The target is a Slam-dependent surface lipoprotein from Pasteurellaceae.

Target sequence: MAKKPADTWQDDERLHTCCGKYTDVRFGLKESSGPSEKDYFFYNGNPTPNMPTSGTAHYTGHSFIDFDDEVYPEVQTKLNVKKWEDDYIKGTATFDVDFASKKLSGTLHEARIEPISVRATINGNSFNGSATSKDFNTTAELEGKFYGENAKELGGLFFDNKNSWGGTFGASK

Starting minibinder: MTIQEKAEKIYDEAKKEGYPNVDIAFIIVLALIDFIDDNEDIKSESIVLPNGQDARVYRRDTKPKQ

Structure prediction before any mutation:
Amino acid sequence: MAKKPADTWQDDERLHTCCGKYTDVRFGLKESSGPSEKDYFFYNGNPTPNMPTSGTAHYTGHSFIDFDDEVYPEVQTKLNVKKWEDDYIKGTATFDVDFASKKLSGTLHEARIEPISVRATINGNSFNGSATSKDFNTTAELEGKFYGENAKELGGLFFDNKNSWGGTFGASK
Amino acid sequence: MTIQEKAEKIYDEAKKEGYPNVDIAFIIVLALIDFIDDNEDIKSESIVLPNGQDARVYRRDTKPKQ
């Protein structure tokens, strides 16, 4: 039998993936083990072969946000989690895209933190930009791609140059 | 075996198991992670499979080097 992916975040030990709601994109985080801990943000899928050249679209989706709790102890406190619980933030995402102007903007949201604002420029089926939030002191670099026919879905990741915060996201229209 | 050849073998096996193509590409993400984990100077890597699927991985170091 084929394994059916979950319709939202699927967590398995050190692996967090999303998800069966999307036909053409997957995204998430893999934790490494050992004394020198590393996190791997990823996105993958079936890239959009022919991008729309005009019009707008609204996307809704999921976000995964992680941060260094030694750098951002006030954010850690706002999560109100027990010491044995993960402090990963699983939220929502919205994006607005204008294919003629090649601009993407959006918000990653979770109730316990300040929203993350996203801005990016589209080049081909990819986009690059930045993410900012009042909860974090640095601007994160953001990248991603459109997935599926007619840019049906999108996904990507973001990180700051100090590796103090970052995450992944994915969405569909 | 190259990373590309390993990825194609994983693709063939997962397809026989009936995974959707996007989930097959996710399995290949794990191979990229192993490659990056073996190469300390590489922070990110991408691959495009012959069928057009892609994967992108970025390593976020959570501790300072000692």

Every structure and every change in binding described here comes from computation, not from measurement.

## Round 1: Position 25

The first substitution is A25→T, in the binder's second helix, where alanine rests against target N44. Predicted binding is improved, and this design becomes the incumbent. Threonine keeps the contact and adds a hydrogen bond to N44, the likely source of the gain. Elsewhere, binder K65 forms a salt bridge with target D87.

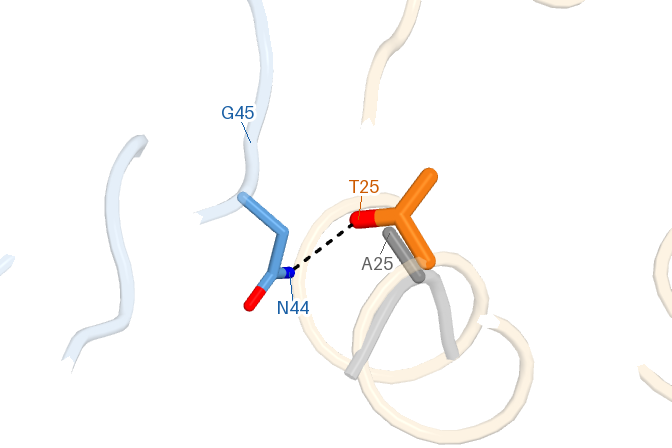
A25→T beside target N44 and G45, with the old side chain gray, the new one orange and target residues blue. The close-ups each come from a single predicted structure, whose polar contacts are dashed; the text follows the consensus of the predictions, so the two can differ.

## Round 2: Positions 30 and 61

L30→K/D61→E changes a helix leucine that grazes target L15 and a second-strand aspartate that brushes target E37, K38 and N163. Predicted affinity is lower, so both are dropped. The lysine finds no lasting partner, and the glutamate stays peripheral. A charge near the target's hydrophobic L15 may be unwelcome, but the two effects cannot be separated.

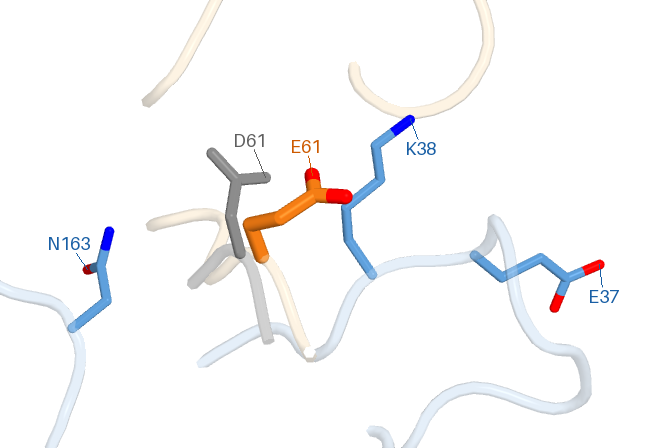
D61→E with target E37, K38 and N163.

## Round 3: Position 25

T25→V replaces the threonine that hydrogen-bonds to target N44. The predicted effect is negative, and threonine stays. Valine still touches N44 but cannot make that bond, and binder D54 and K65 also lose polar contacts. Since valine and threonine are similar in shape, the hydroxyl is probably what matters.

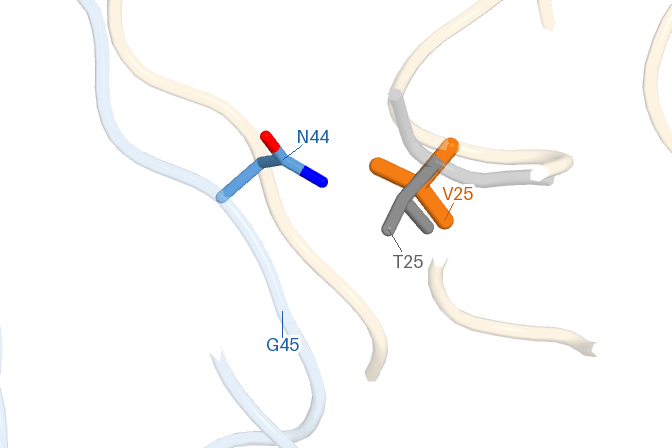
T25→V beside target N44 and G45.

## Round 4: Position 34

D34→E lengthens a helix residue that has no stable contact with the target. Predicted binding is essentially unchanged, and the incumbent stands. Glutamate finds no partner either, which plausibly explains the indifference.

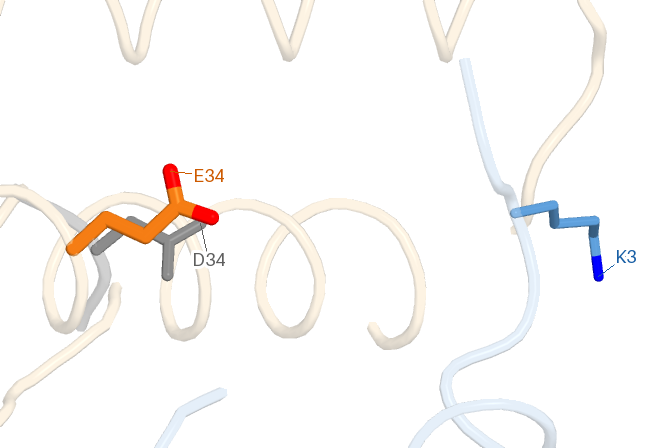
D34→E with target K3.

## Round 5: Positions 32 and 36

L32→I/I36→L exchanges two helix residues for their isomers. Binder L32 makes no regular target contact, while I36 lies against target Y40. Predicted affinity is higher, and both substitutions are carried forward.

The new L36 still meets Y40, and I32 remains off the interface. Binder R59 also sits clear of the like-charged target K38 in this model. Leucine may fit the aromatic ring or the helix better, but the contacts do not establish which substitution helps.

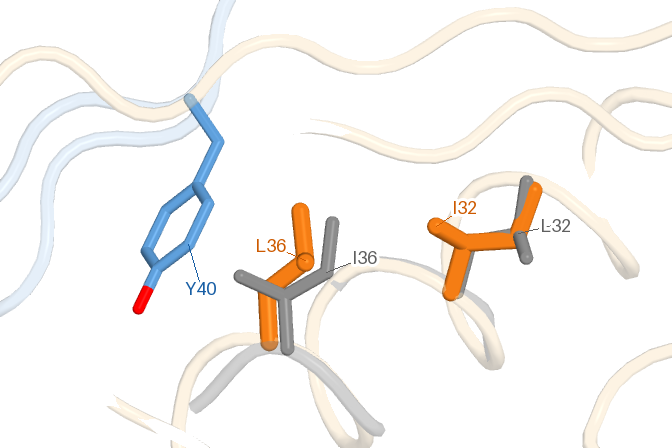
L32→I/I36→L with target Y40.

## Round 6: Positions 64 and 65

P64→G/K65→N alters the binder's tail, where proline leans on target E37 and lysine now only skims target D87. The predicted effect is neutral, and neither is kept. Both new residues lack a persistent contact, suggesting that these tail interactions contribute little.

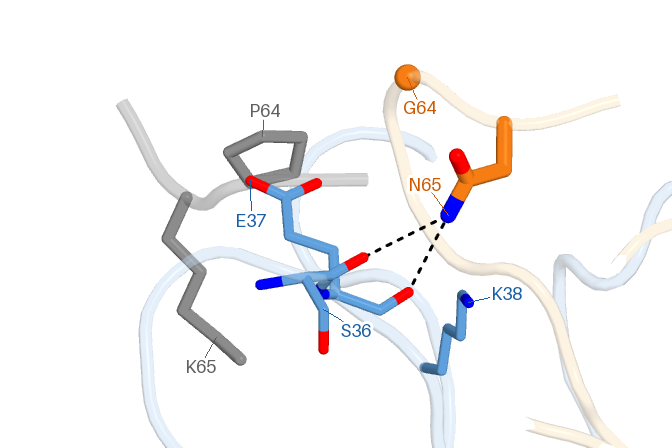
P64→G/K65→N near target S36, E37 and K38, with the old binder overlaid on the new pose.

## Round 7: Positions 25 and 37

T25→K/D37→L replaces two polar helix residues. T25 hydrogen-bonds to target N44, while D37 forms a salt bridge with target K38 and a hydrogen bond with target Y40. Predicted binding is sharply reduced, and the pair is discarded.

Lysine leaves N44 for target G45 and N46, and leucine retains only nonpolar contact with Y40. A long, charged side chain may be a poor replacement for the compact threonine, although either substitution could contribute to the loss.

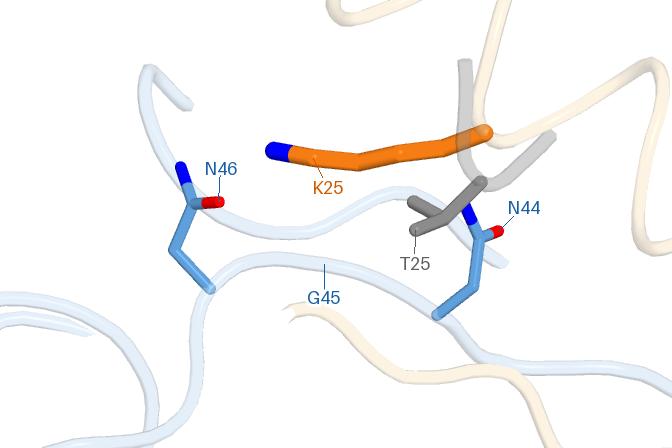
T25→K with target N44, G45 and N46.

## Round 8: Position 61

D61→V removes a charge in glancing contact with target E37, K38 and N163. Predicted affinity is about the same, so aspartate remains. Valine brushes those residues and target S36, while binder D23 pairs with target R26. Position 61 seems too loosely engaged for its side chain to matter much.

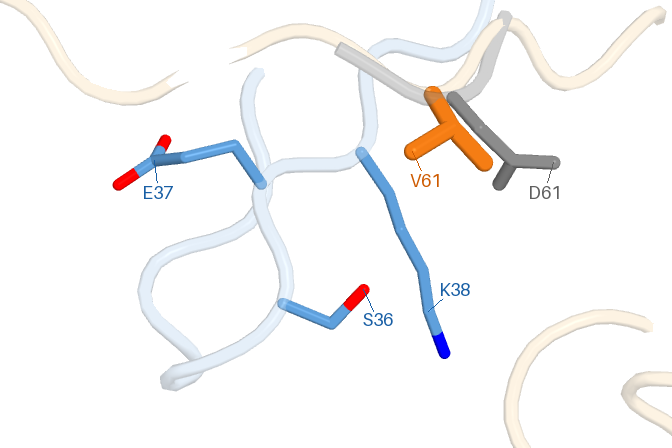
D61→V near target S36, E37 and K38.

## Round 9: Positions 40 and 57

E40→L/V57→A changes a loop glutamate that forms a salt bridge with target K38 and a strand valine that sits against target Y40. The variant is inferior by the computed score and is set aside.

Leucine only grazes target S36, and alanine no longer reaches Y40. Binder D37 also loses its bridge to K38, and binder T62 its backbone pairing with target E37. Poorer cover of Y40, lost charge pairing or both could be responsible.

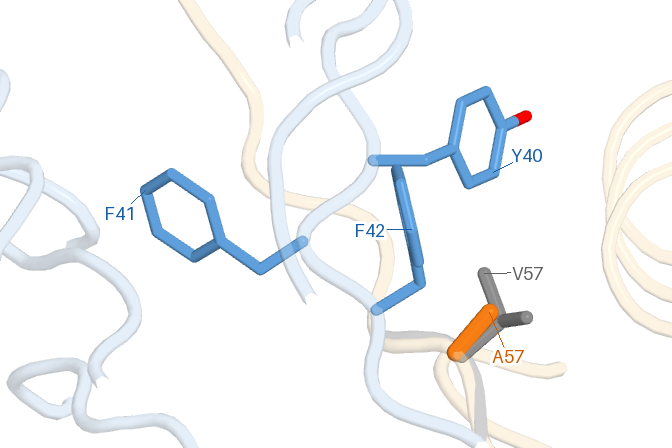
V57→A with target Y40, F41 and F42.

## Round 10: Position 37

D37→S shortens the side chain that bonds with target K38 and Y40. Predicted binding is effectively unchanged, and D37 is retained. Serine gives up both bonds and only just reaches Y40, so those bonds appear dispensable. The large loss in round 7 therefore more likely comes from lysine at 25, or from placing leucine at 37, than from removing aspartate.

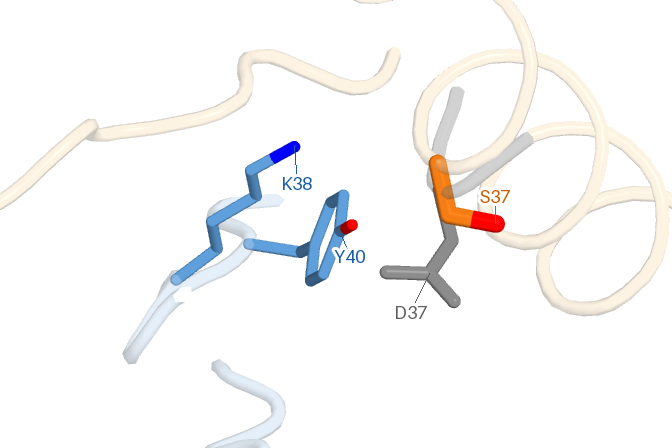
D37→S with target K38 and Y40.

## Round 11: Position 22

V22→I enlarges a helix residue that touches target V25 and R26 and bonds through its backbone to target N44. The predicted effect is neutral, leaving valine in place. Isoleucine additionally reaches target D24 and G45, but the N44 bond disappears. The wider contact and the lost bond may cancel.

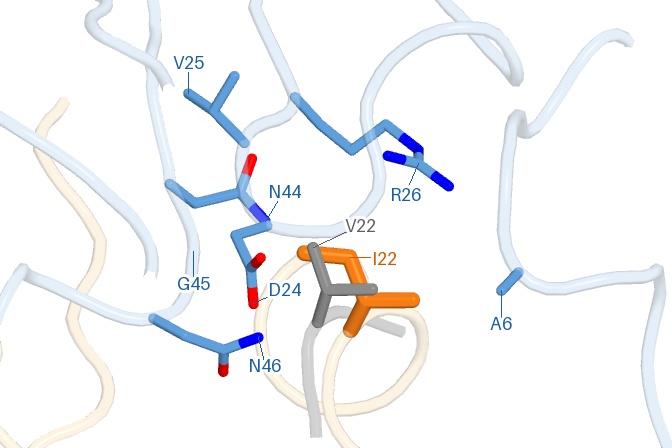
V22→I among target D24, V25, R26, N44 and G45.

## Round 12: Positions 19 and 56

In Y19→M/R56→N, the loop tyrosine has no settled target contact. The strand arginine lies against target Y43, pairs with its backbone and forms a salt bridge with target E143. Predicted binding is improved, and both substitutions enter the incumbent.

Asparagine gives up the salt bridge, keeps the Y43 contacts and adds a hydrogen bond to the Y43 backbone. A short amide may reinforce the pairing of the two strands. Methionine stays off the interface, though an effect through the binder's fold cannot be excluded.

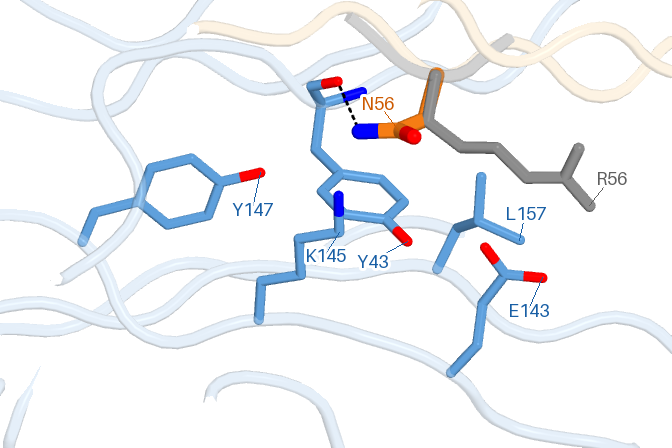
R56→N with target Y43, E143, K145, Y147 and L157.

## Round 13: Position 52

G52→I adds a branched side chain to the second strand, where glycine lightly meets target P47. Predicted affinity is lower, and glycine stays. Isoleucine reaches target P49, while binder Q53 loses its hydrogen bond to target N46. The added bulk may disturb a backbone shape that glycine adopts easily.

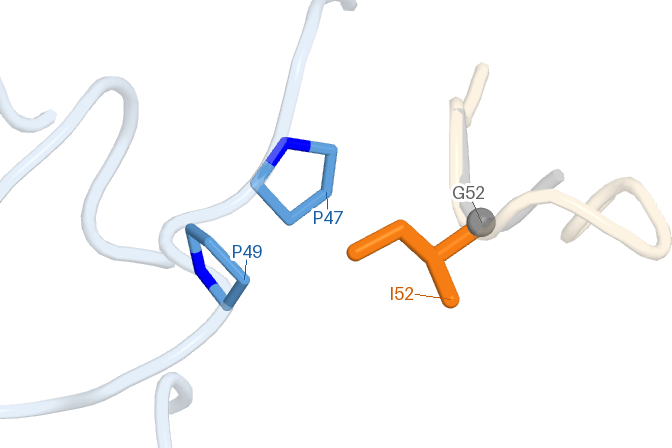
G52→I near target P47 and P49.

## Round 14: Position 59

R59→K swaps one positive residue for another on the strand, against target K38 and Y40. The design is level with the incumbent by the computed score and is not adopted. Lysine keeps both contacts, so either long side chain seems adequate. Binder D37 and E40 both lose their bridges to K38, which points toward the Y40 contact as the likelier issue in round 9.

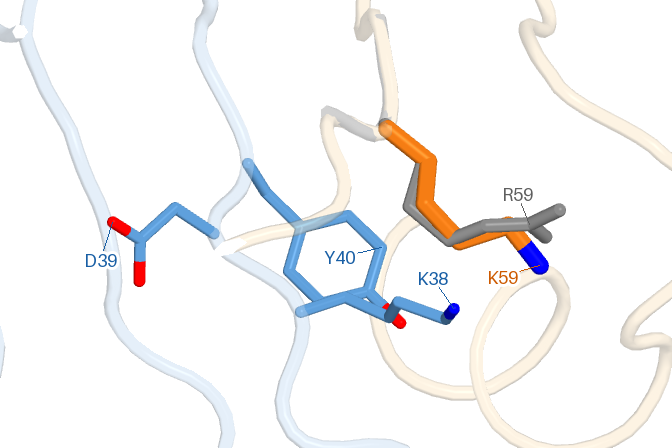
R59→K with target K38, D39 and Y40.

## Round 15: Position 61

D61→V is tried on the current incumbent, where aspartate still skims target E37, K38 and N163. Predicted binding is again unchanged, and the substitution is left out. Valine's backbone bonds to N163 and binder K63 pairs with target E70, but binder Q53 and Y58 lose hydrogen bonds. These shifts may offset one another.

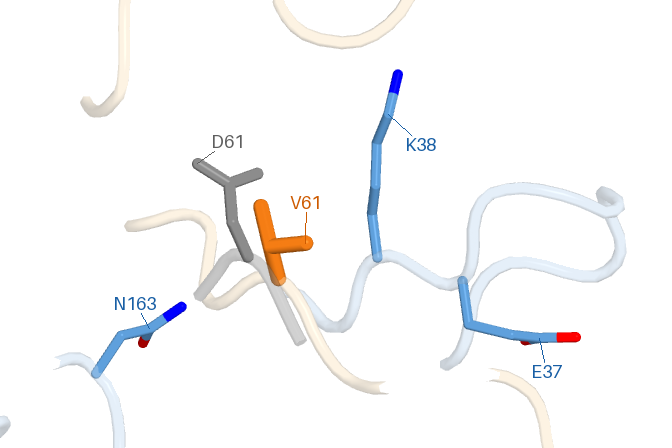
D61→V with target E37, K38 and N163.

## Round 16: Position 53

Q53→S shortens a strand residue that hydrogen-bonds to target N46. The predicted effect is positive, and serine joins the incumbent. It loses that bond and makes only faint contact with target G45, N46 and P47, so the contacts do not explain the gain. A small residue may simply sit more easily beside this target loop.

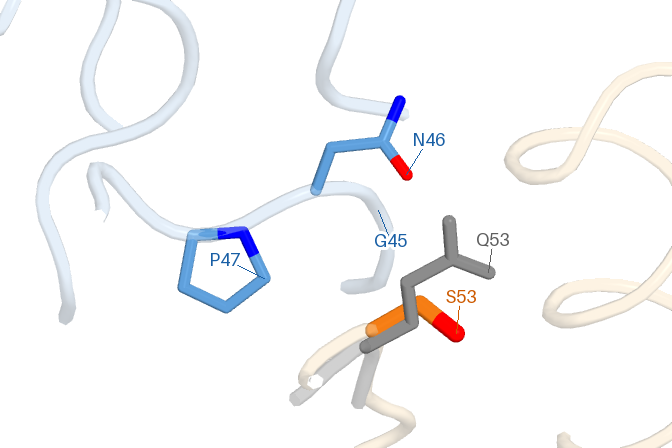
Q53→S beside target G45, N46 and P47.

## Round 17: Positions 43 and 54

In K43→N/D54→R, the loop lysine only brushes target N163. The strand aspartate hydrogen-bonds to target G45 and Y147, nestles against target P47 and Y147, and forms a salt bridge with target K145. Predicted affinity is far lower, and the incumbent is kept.

Arginine preserves the backbone pairing with G45 but loses the other bonds and puts a positive charge beside K145. Asparagine has no lasting contact, and binder Y58 and R60 lose hydrogen bonds to N163. The charge reversal is the likeliest cause, although it is not tested alone.

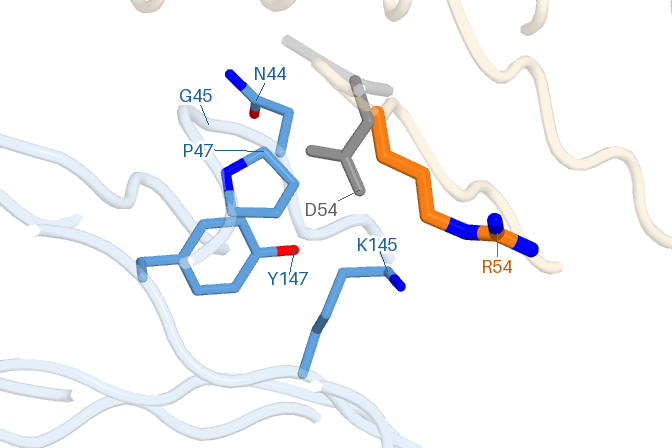
D54→R with target N44, G45, P47, K145 and Y147.

## What the predictions favor

The best design is the incumbent from round 16, which carries Y19→M/A25→T/L32→I/I36→L/Q53→S/R56→N. Its predicted binding is greatly improved over the start, and its interface is modelled with confidence.

Final sequence: MTIQEKAEKIYDEAKKEGMPNVDITFIIVLAIIDFLDDNEDIKSESIVLPNGSDANVYRRDTKPKQ

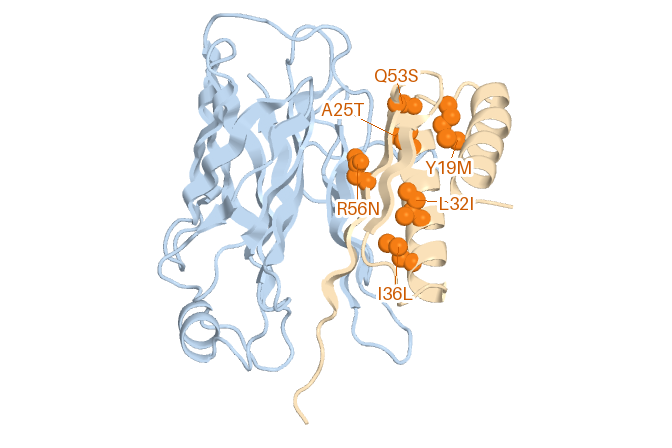
The whole final complex, with the target pale blue, the binder pale orange and side chains that differ from the start as orange spheres.

The predictions favor a binder that pairs a strand with the target's backbone from E37 to G45, using binder positions 54, 56, 58, 60 and 62. Along it, they favor aspartate at 54 facing target K145 and Y147, and probably a short amide at 56 beside target Y43. Binder Y58 covers target L157 and F159, and binder R60 pairs with target D39 and D66, although neither is varied here.

The helix supplies hydrophobic contact, with binder F26 and V29 against target F42, and binder I33 and L36 joining the strand's V57 around target Y40. At binder position 25, threonine's hydroxyl suits target N44. Small residues are preferred at binder positions 52 and 53, while 34, 61 and the tail appear tolerant.

The changes to avoid in the binder are a positive charge at 54, loss of the hydroxyl at 25 and bulk at 52. Paired substitutions also cast doubt on lysine at 30, leucine at 37 and alanine at 57. Salt bridges to target K38 can be lost with little predicted cost, whereas the acidic residue facing target K145 appears worth preserving.